The target was a bacterial Gcp-like domain-containing protein, possibly a single domain of a longer chain. Its binding site was a largely helical surface, mixing nonpolar patches with charged side chains and bordered by a stretch near the C-terminus.

Target sequence: MKNLIVDATRDKIFLTLIVSENIYTCTHENSKINFEKLMILINDFLKVNSSTLDQINIIYVNRGPGSFAGIRNSLATIKALFLTKKINYYCFSFEDFKGFKEVKYEEVPSLCEKFKIKKNLINPIYLS

Starting binder, 64 residues in three helices: NSDEIIKIVLDQFKEVEKLLVKYALKNSSKKKKKKVRKFFKKLIKAFKKNDKKSAKNVRKVLSQ

In silico complex, binder last:
């Protein structure tokens, strides 16, 4: 099973791919161009790691707080993927994981399960 | 300058839609491509409808 974590809320765009026990990461600048190109960034990241979008089981996307443009564009991308390719997603915030500090992206799937984050649901978005 | 910010956001939504169709839906049916185009039309309309409430309107479309 392959899980993708997308975080466009921070000082960079962070992509993480979990393939069984293996963890792959990349980063990109948090720019207007890169928020627009998020689908390209994801596609290239998967390709470099011998993966395709159709192989992704679940996407975990950070809903914020953070970059308004990053949140808006990443949530729109992930929602559209769910509507068209039926790729399930979890919409998380690090603030959901009470009692856990300095959470690594590879820990996000288990923490979403532990804290019972609801599947395919976008909670209210804080746009600042 | 709110008009300039609005134009930037609308252009971003259009580019995101274009790239989704090109890279995620390359081999997908015309129905699926039309579905994503309708989704982004709703996002664009929700954002334009009220500058003071645009975040709330976009959130509504995303949460459905």
């Amino acid at each position: 099973m392959k899980n993708l974590i997308v975080d466009a809320t921070r000082d960079k765009i962070f992509l993480t791919l979990i393939v069984s026990e293996n963890i792959y990461t990349c980063t990109h600048e948090n720019s207007k161009i890169n928020f627009e190109k998020l689908m390209i960034l994801i596609n290239d990241f998967l390709k470099v790691n011998s993966s395709t979008l159709d192989q992704i089981n679940i996407i975990y996307v950070n809903r914020g707080p953070g970059s308004f443009a990053g949140i808006r564009n990443s949530l729109a991308t992930i929602k559209a993927l769910f509507l068209t390719k039926k790729i399930n997603y979890y919409c998380f915030s690090f603030e959901d994981f009470k009692g856990f500090k300095e959470v690594k992206y590879e820990e996000v799937p288990s923490l979403c399960e532990k804290f019972k984050i609801k599947k395919n649901l976008i909670n209210p978005i804080y746009l600042s | 300058n709110s008009d300039e910010i609005i134009k930037i956001v609308l252009d971003q939504f259009k580019e995101v839609e274009k790239l989704l169709v090109k890279y995620a839906l390359k081999n997908s049916s015309k129905k699926k491509k039309k579905k994503v185009r309708k989704f982004f039309k709703k996002l664009i309309k929700a954002f334009k409808k009220n500058d003071k409430k645009s975040a709330k309107n976009v959130r509504k479309v995303l949460s459905q």

All structures and binding outcomes here were predicted in silico, and none was measured. Each candidate was built from, and compared with, the best design up to that point, called the parent.

## Candidate 1: E15K, F39M

Swapping E15K in helix 1 and F39M in helix 2 brought a large predicted loss. The binder's Glu15 had rested against the target's Glu36, and its Phe39 had covered the target's Ala76, Lys79, Ala80 and Leu83. A flexible methionine may fill that mostly nonpolar patch less well than a ring, but no reliable pose emerged to separate the two swaps.

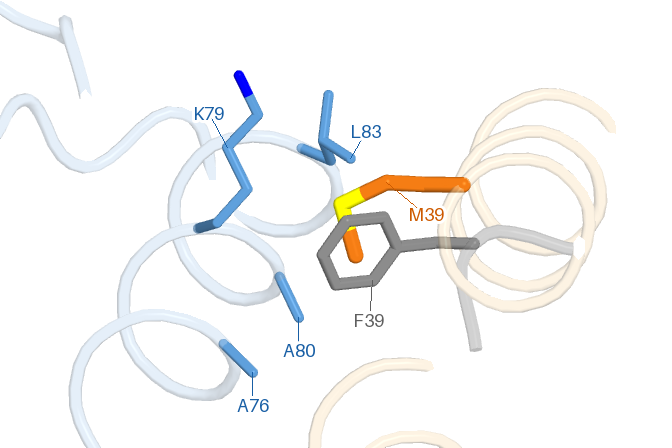
F39M beside target Ala76, Lys79, Ala80 and Leu83, with the old side chain gray, the new one orange and target residues blue. Here and below, any dashes link polar atoms that lie close in one sampled model; the description keeps to bonds found in a majority of the models.

## Candidate 2: A55D

With A55D alone, in helix 3, predicted affinity rose. Alanine had only grazed the target's Leu127, whereas aspartate formed a salt bridge with the target's Arg72. That charge pairing probably explained the gain, which came even as the binder's Arg59 stopped packing against target Ile125. This candidate became the parent.

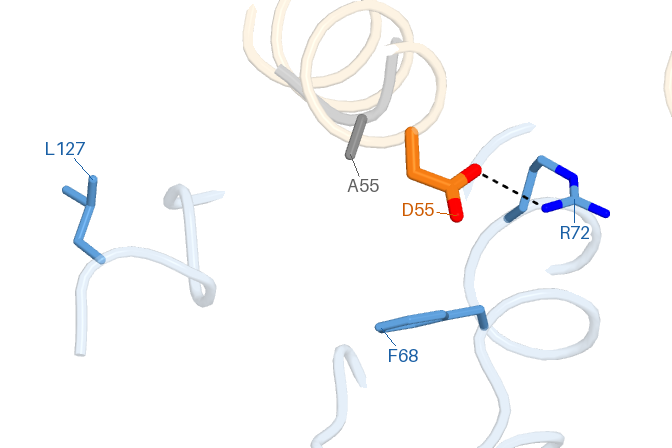
A55D with target Phe68, Arg72 and Leu127.

## Candidate 3: Q12N, F40W, Q64A

The combination of Q12N, F40W and Q64A ranked far worse. In the starting complex, Gln12 of helix 1 had hydrogen-bonded to the target's Arg72 and Asn73, Phe40 of helix 2 had met target Ala76, and the terminal Gln64 had made a backbone hydrogen bond to target Lys79. Asparagine shortens the reach and tryptophan demands more room, but without a dependable pose neither could be blamed.

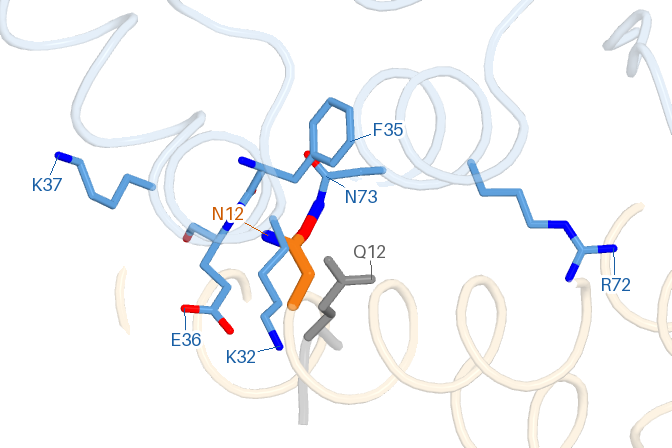
Q12N among target residues including Glu36, Arg72 and Asn73.

## Candidate 4: K18R, R59V

K18R in helix 1 and R59V in helix 3 together gave a predicted gain. Binder position 18 made no lasting target contact with either side chain. At 59, arginine had lain against the target's Tyr126, while valine settled against Pro124 and Leu127, nonpolar partners suited to a compact hydrocarbon. Valine was thus the likelier contributor, though it was not tested alone. The binder's Ile8 lost touch with target Lys32, and both swaps were carried forward.

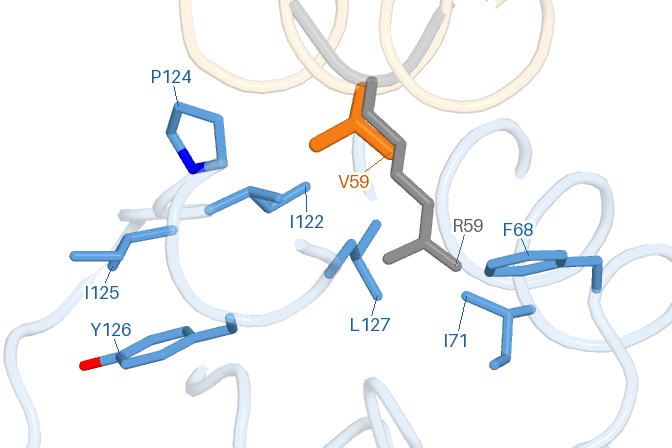
R59V among target residues including Pro124, Tyr126 and Leu127.

## Candidate 5: S28E, S63N

Predicted affinity fell with S28E, in the loop after helix 1, and S63N, in helix 3. Unlike the serine, Glu28 reached the target, forming a salt bridge with Lys85 but also approaching the like-charged Asp54. Asn63 kept serine's hydrogen bond to the backbone of target Ile122, while its packing shifted from Pro124 to Ile122.

Elsewhere, the binder's Asp55 gave up its salt bridge to target Arg72 and met Tyr126. Binder Val59 also parted from target Leu127, and binder Tyr23 from target Asn43. These losses may have outweighed the new charge pair.

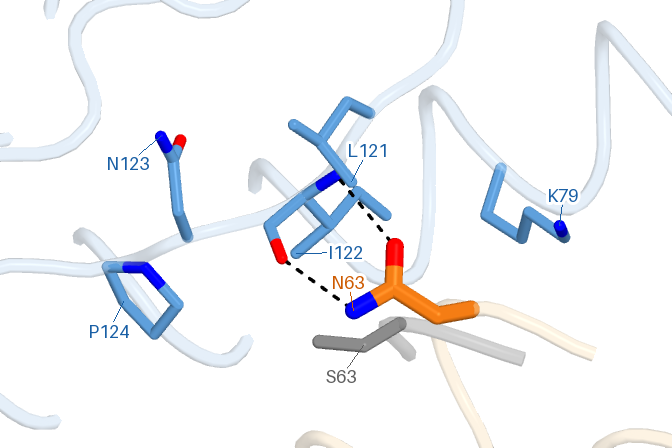
S63N near target Lys79, Ile122, Asn123 and Pro124.

## Candidate 6: L10A, V16A, V36A

A candidate with L10A and V16A in helix 1 and V36A in helix 2 ranked better. Binder position 10 had no stable target contact before or after. Val16 had pressed against the target's Glu36 and Asn73, and Val36 against its Thr84; the alanines only brushed them.

The binder's Phe40 gained contact with target Ala80, although its Gln12 lost the hydrogen bonds to target Arg72 and Asn73, and its Leu20 left target Met39. Smaller side chains may have let the helices seat more comfortably, but the contacts gave no clear explanation. All three alanines passed into the new parent.

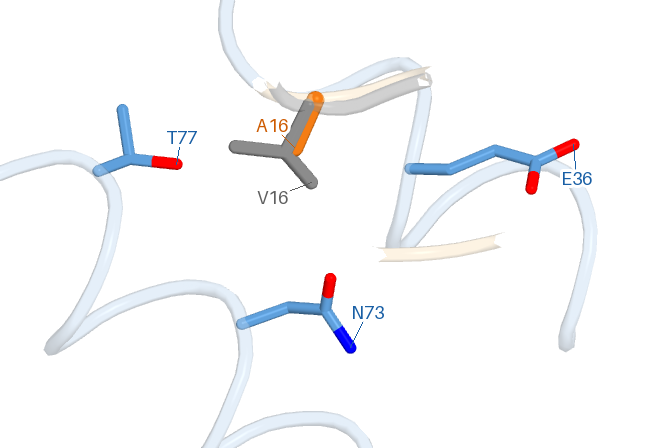
V16A beside target Glu36, Asn73 and Thr77.

## Candidate 7: Q12R, F39M, V59E

Q12R, F39M and V59E, one in each helix, lowered predicted affinity sharply. The binder's Arg12 added a salt bridge to the target's Glu36 and packed against its Phe35, while methionine at 39 kept phenylalanine's partners. Glu59 held target Pro124 but lost Leu127, and the binder's Ser63 let go of target Ile122 and Pro124. A charge beside that nonpolar patch may have unsettled helix 3, though methionine could also have fitted less snugly.

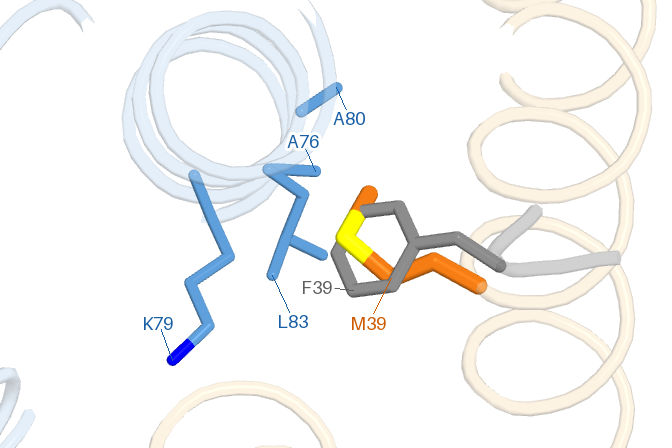
F39M against target Ala76, Lys79, Ala80 and Leu83.

## Candidate 8: A36W

The single swap A36W, in helix 2, caused a large predicted loss. Alanine had just skimmed the target's Thr84, and with tryptophan no trustworthy pose was found. Since valine and alanine had both been accommodated, the bulky indole probably lacked room, either against the target or within the binder.

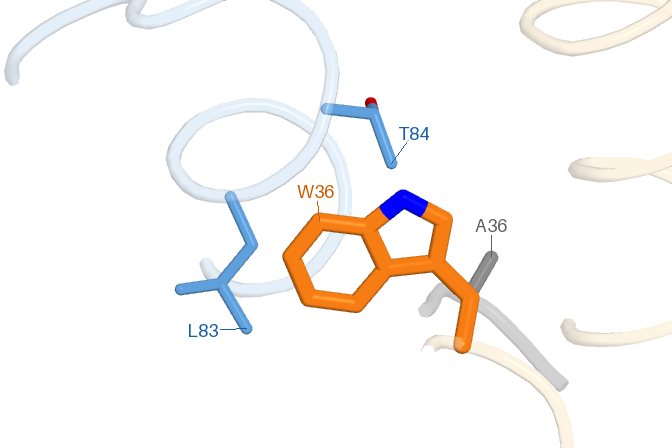
A36W next to target Leu83 and Thr84.

## Candidate 9: S28E, Q64E

Pairing S28E with Q64E at the C-terminus left predicted affinity about level, and the parent stayed. The binder's Glu28 again paired with target Lys85 while nearing target Asp54, so attraction and repulsion may have cancelled. Position 64 only grazed target Lys79, whether neutral or charged. The result cast suspicion on S63N in candidate 5, although the parents differed.

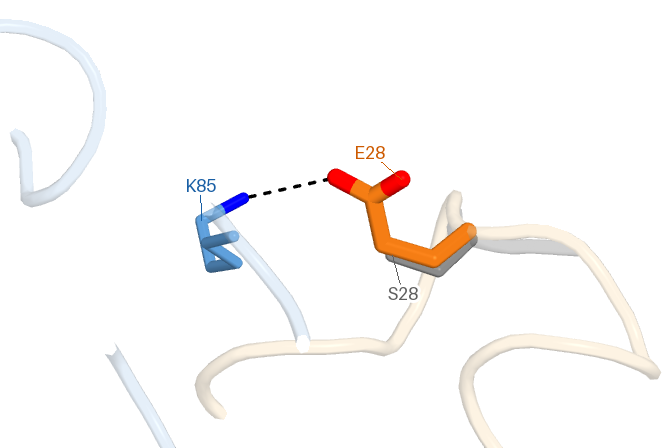
S28E with target Lys85.

## Candidate 10: L19G

L19G, in helix 1, ranked about the same as the parent and was not kept. Leucine had lain across the target's Lys37 and Ile40, whereas glycine made only glancing contact with the target's Met39. The binder's Gln12 picked up a hydrogen bond to the backbone of target Lys32. Either that compensated, or the leucine had contributed little.

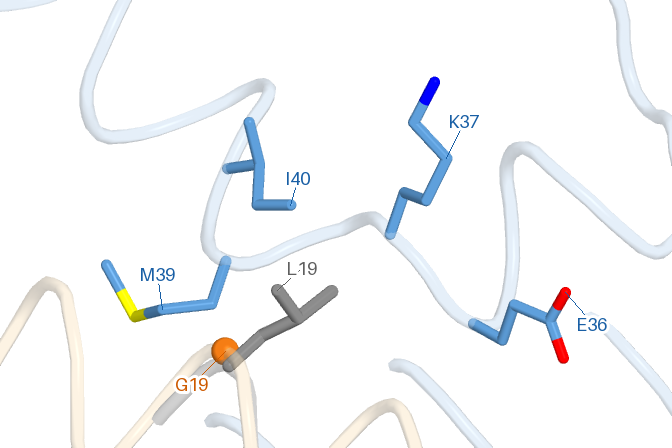
L19G near target Glu36, Lys37, Met39 and Ile40.

## Candidate 11: Y23T, L62Q

With Y23T in helix 1 and L62Q in helix 3, the design ranked far worse. Tyr23 had covered the target's Ile40 and Asn43. Leu62 had nestled among target Leu75, Ala76, Lys79 and Ile122, its backbone hydrogen-bonded to Lys79. Removing the ring or putting an amide into that greasy pocket could each have been costly, and the pose was too uncertain to say which.

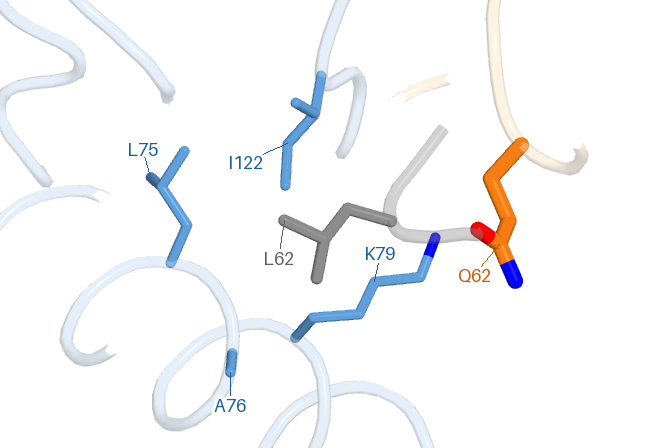
L62Q, laid onto the earlier design's pose, with target Leu75, Ala76, Lys79 and Ile122.

## Candidate 12: F13G, F39R

A steep predicted loss followed F13G in helix 1 and F39R in helix 2. The binder's Phe13 had packed against target Arg72 and Ala76, and its Phe39 against the adjoining patch. Glycine removes a ring and tends to weaken helices, while arginine would bring positive charge near target Lys79. Either might explain why no convincing complex was modelled.

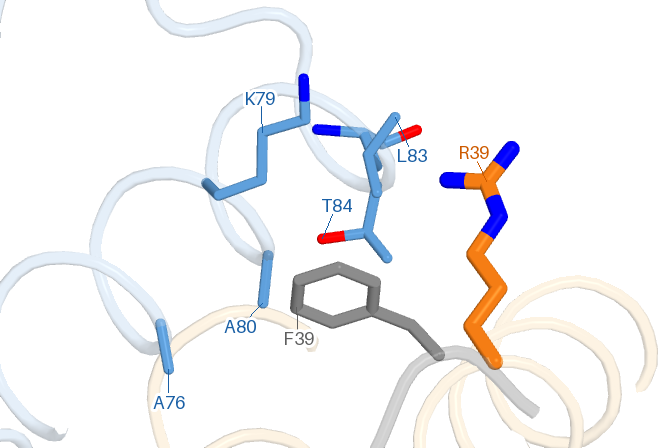
F39R, laid onto the earlier design's pose, with target Ala76, Lys79, Ala80, Leu83 and Thr84.

## Candidate 13: A16Q, F40D

Predicted affinity dropped far below the parent's with A16Q in helix 1 and F40D in helix 2. Ala16 had lightly touched the target's Glu36 and Asn73, and Phe40 had rested on its Ala80. Glutamine may have been too long, and aspartate would pay to shed water against a methyl group. No secure pose was available to test either idea.

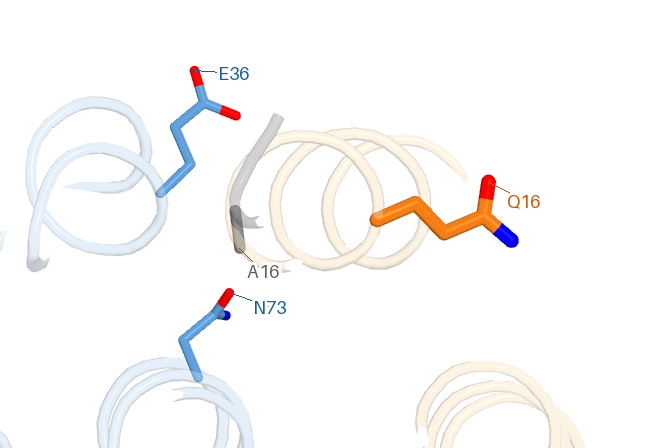
A16Q, laid onto the earlier design's pose, with target Glu36 and Asn73.

## Candidate 14: K35N, F39W

K35N and F39W, both in helix 2, also ranked far worse, with no credible pose. The binder's Lys35 had scarcely met target Leu83 and Thr84, making the change at the well-packed Phe39 the stronger suspect. If so, aromatic character was not enough, and the patch around target Ala76 and Ala80 favored phenylalanine's particular size and shape.

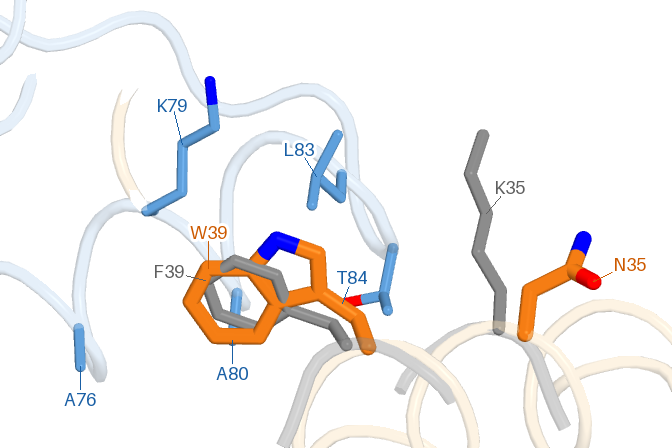
F39W and K35N with target Ala76, Lys79, Ala80, Leu83 and Thr84.

## Candidate 15: L19Y, L20F, L25F

L19Y and L20F in helix 1, with L25F in the following loop, produced a predicted loss. Tyr19 retained the target's Lys37 and Ile40, and Phe25 its Thr84 and Lys85. Phe20 added target Met39 and Thr77 to leucine's Ala80 and Leu81.

The binder's Tyr23 also gained a backbone hydrogen bond to target Asn43, and its Lys35 packed on target Thr84, but its Glu15 came close to the like-charged target Glu36. That repulsion, or strain from the larger rings, may have outweighed the extra contact.

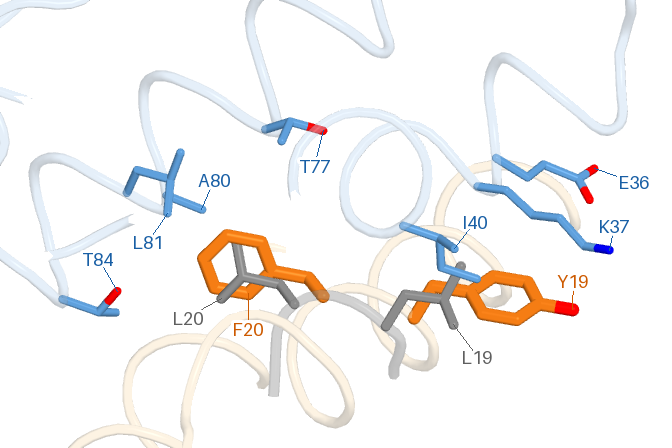
L20F and L19Y among target residues including Lys37, Ile40, Thr77, Ala80 and Leu81.

## Candidate 16: L20V, L43S

The design with L20V in helix 1 and L43S in helix 2 ranked worse. Valine touched the target's Met39 in place of Ala80 and Leu81, and serine lost leucine's contact with target Ala76. Helix 1 rearranged its contacts: Gln12 reached target Phe35 and Arg72, Leu19 met target Met39, and Glu15 left target Glu36. These changes apparently did not repay the lost nonpolar packing.

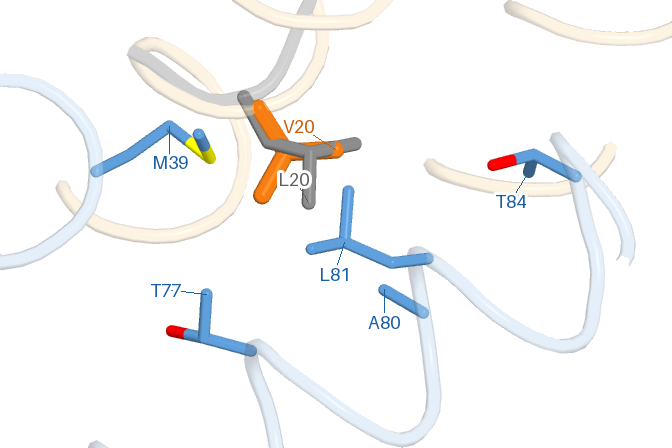
L20V near target Met39, Thr77, Ala80, Leu81 and Thr84.

## Candidate 17: A24Q, F39R, Q64N

A24Q in helix 1, F39R in helix 2 and the terminal Q64N brought a large predicted loss and an unresolved pose. The binder's Ala24 had sat against target Met39, its backbone hydrogen-bonded to target Lys85, perhaps leaving little space for glutamine. Arginine again replaced the well-packed Phe39 with a charge. Gln64, barely at the interface, seemed the least likely to matter.

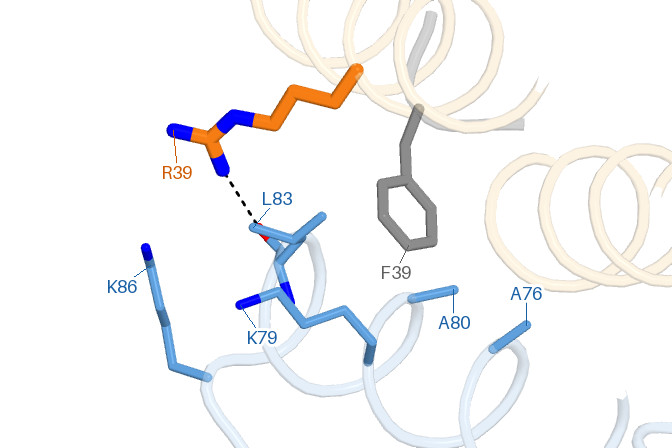
F39R with target Ala76, Lys79, Ala80, Leu83 and Lys86.

## Candidate 18: A24Y, L62Y

Predicted affinity fell heavily with A24Y in helix 1 and L62Y in helix 3. Both swaps put tyrosine where smaller side chains had fitted, Ala24 against the target's Met39 and Leu62 in the pocket by its Leu75 and Ile122. Crowding at either site was plausible, but no reliable pose confirmed it.

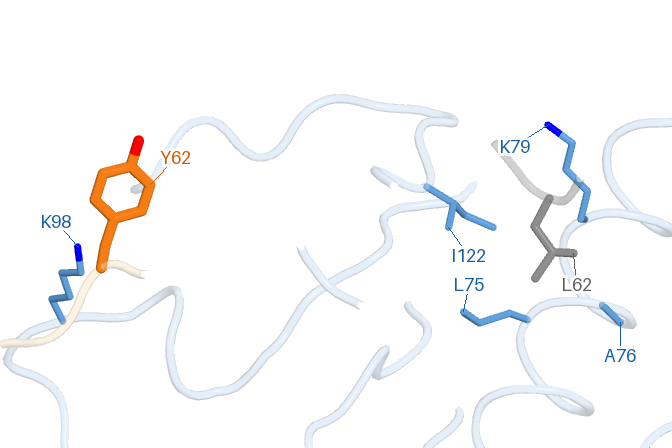
L62Y, laid onto the earlier design's pose, with target Leu75, Ala76, Lys79, Lys98 and Ile122.

## What the predictions favored

The best design was candidate 6, carrying L10A, V16A, K18R, V36A, A55D and R59V. It ranked far better than the start, and its interface was confidently modelled.

Final sequence: NSDEIIKIVADQFKEAERLLVKYALKNSSKKKKKKARKFFKKLIKAFKKNDKKSDKNVVKVLSQ

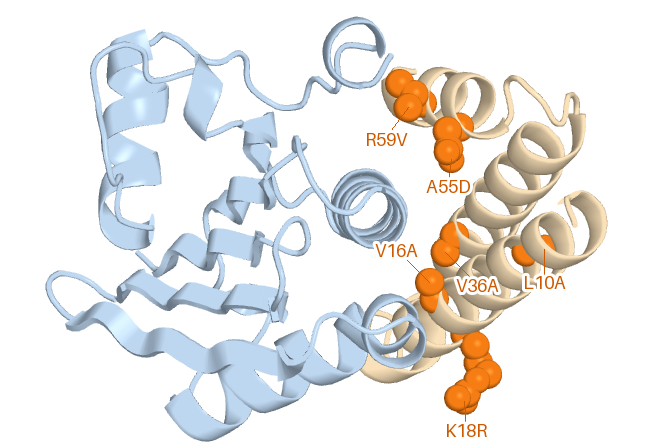
The whole final complex, with the target pale blue, the binder pale orange and side chains that differ from the start as orange spheres.

The predictions favored a close nonpolar fit along the target helix running from Arg72 to Thr84. On the binder, Phe13, Leu20, Phe39, Phe40, Leu43 and Leu62 supplied that fit, while Tyr23 and Ala24 met the target's Ile40 and Met39. Every candidate that replaced one of these ranked worse, though always with other swaps present. The case was strongest for Phe39, where methionine, arginine and tryptophan all accompanied large predicted losses.

In helix 3, the favored arrangement was an aspartate at 55 to pair with target Arg72, the only gain traced to a single swap, a compact nonpolar residue at 59 against target Pro124 and Leu127, and serine at 63 bonding to the target's Ile122 backbone. Small side chains suited binder positions 16 and 36, while 19, 28 and 64 seemed more forgiving. The predictions argued against bulk at 36, and probably at 24 and 62, and against polar or charged groups on the nonpolar patches. Added salt bridges or wider contact brought no predicted gain when they came with nearby like charges or lost packing.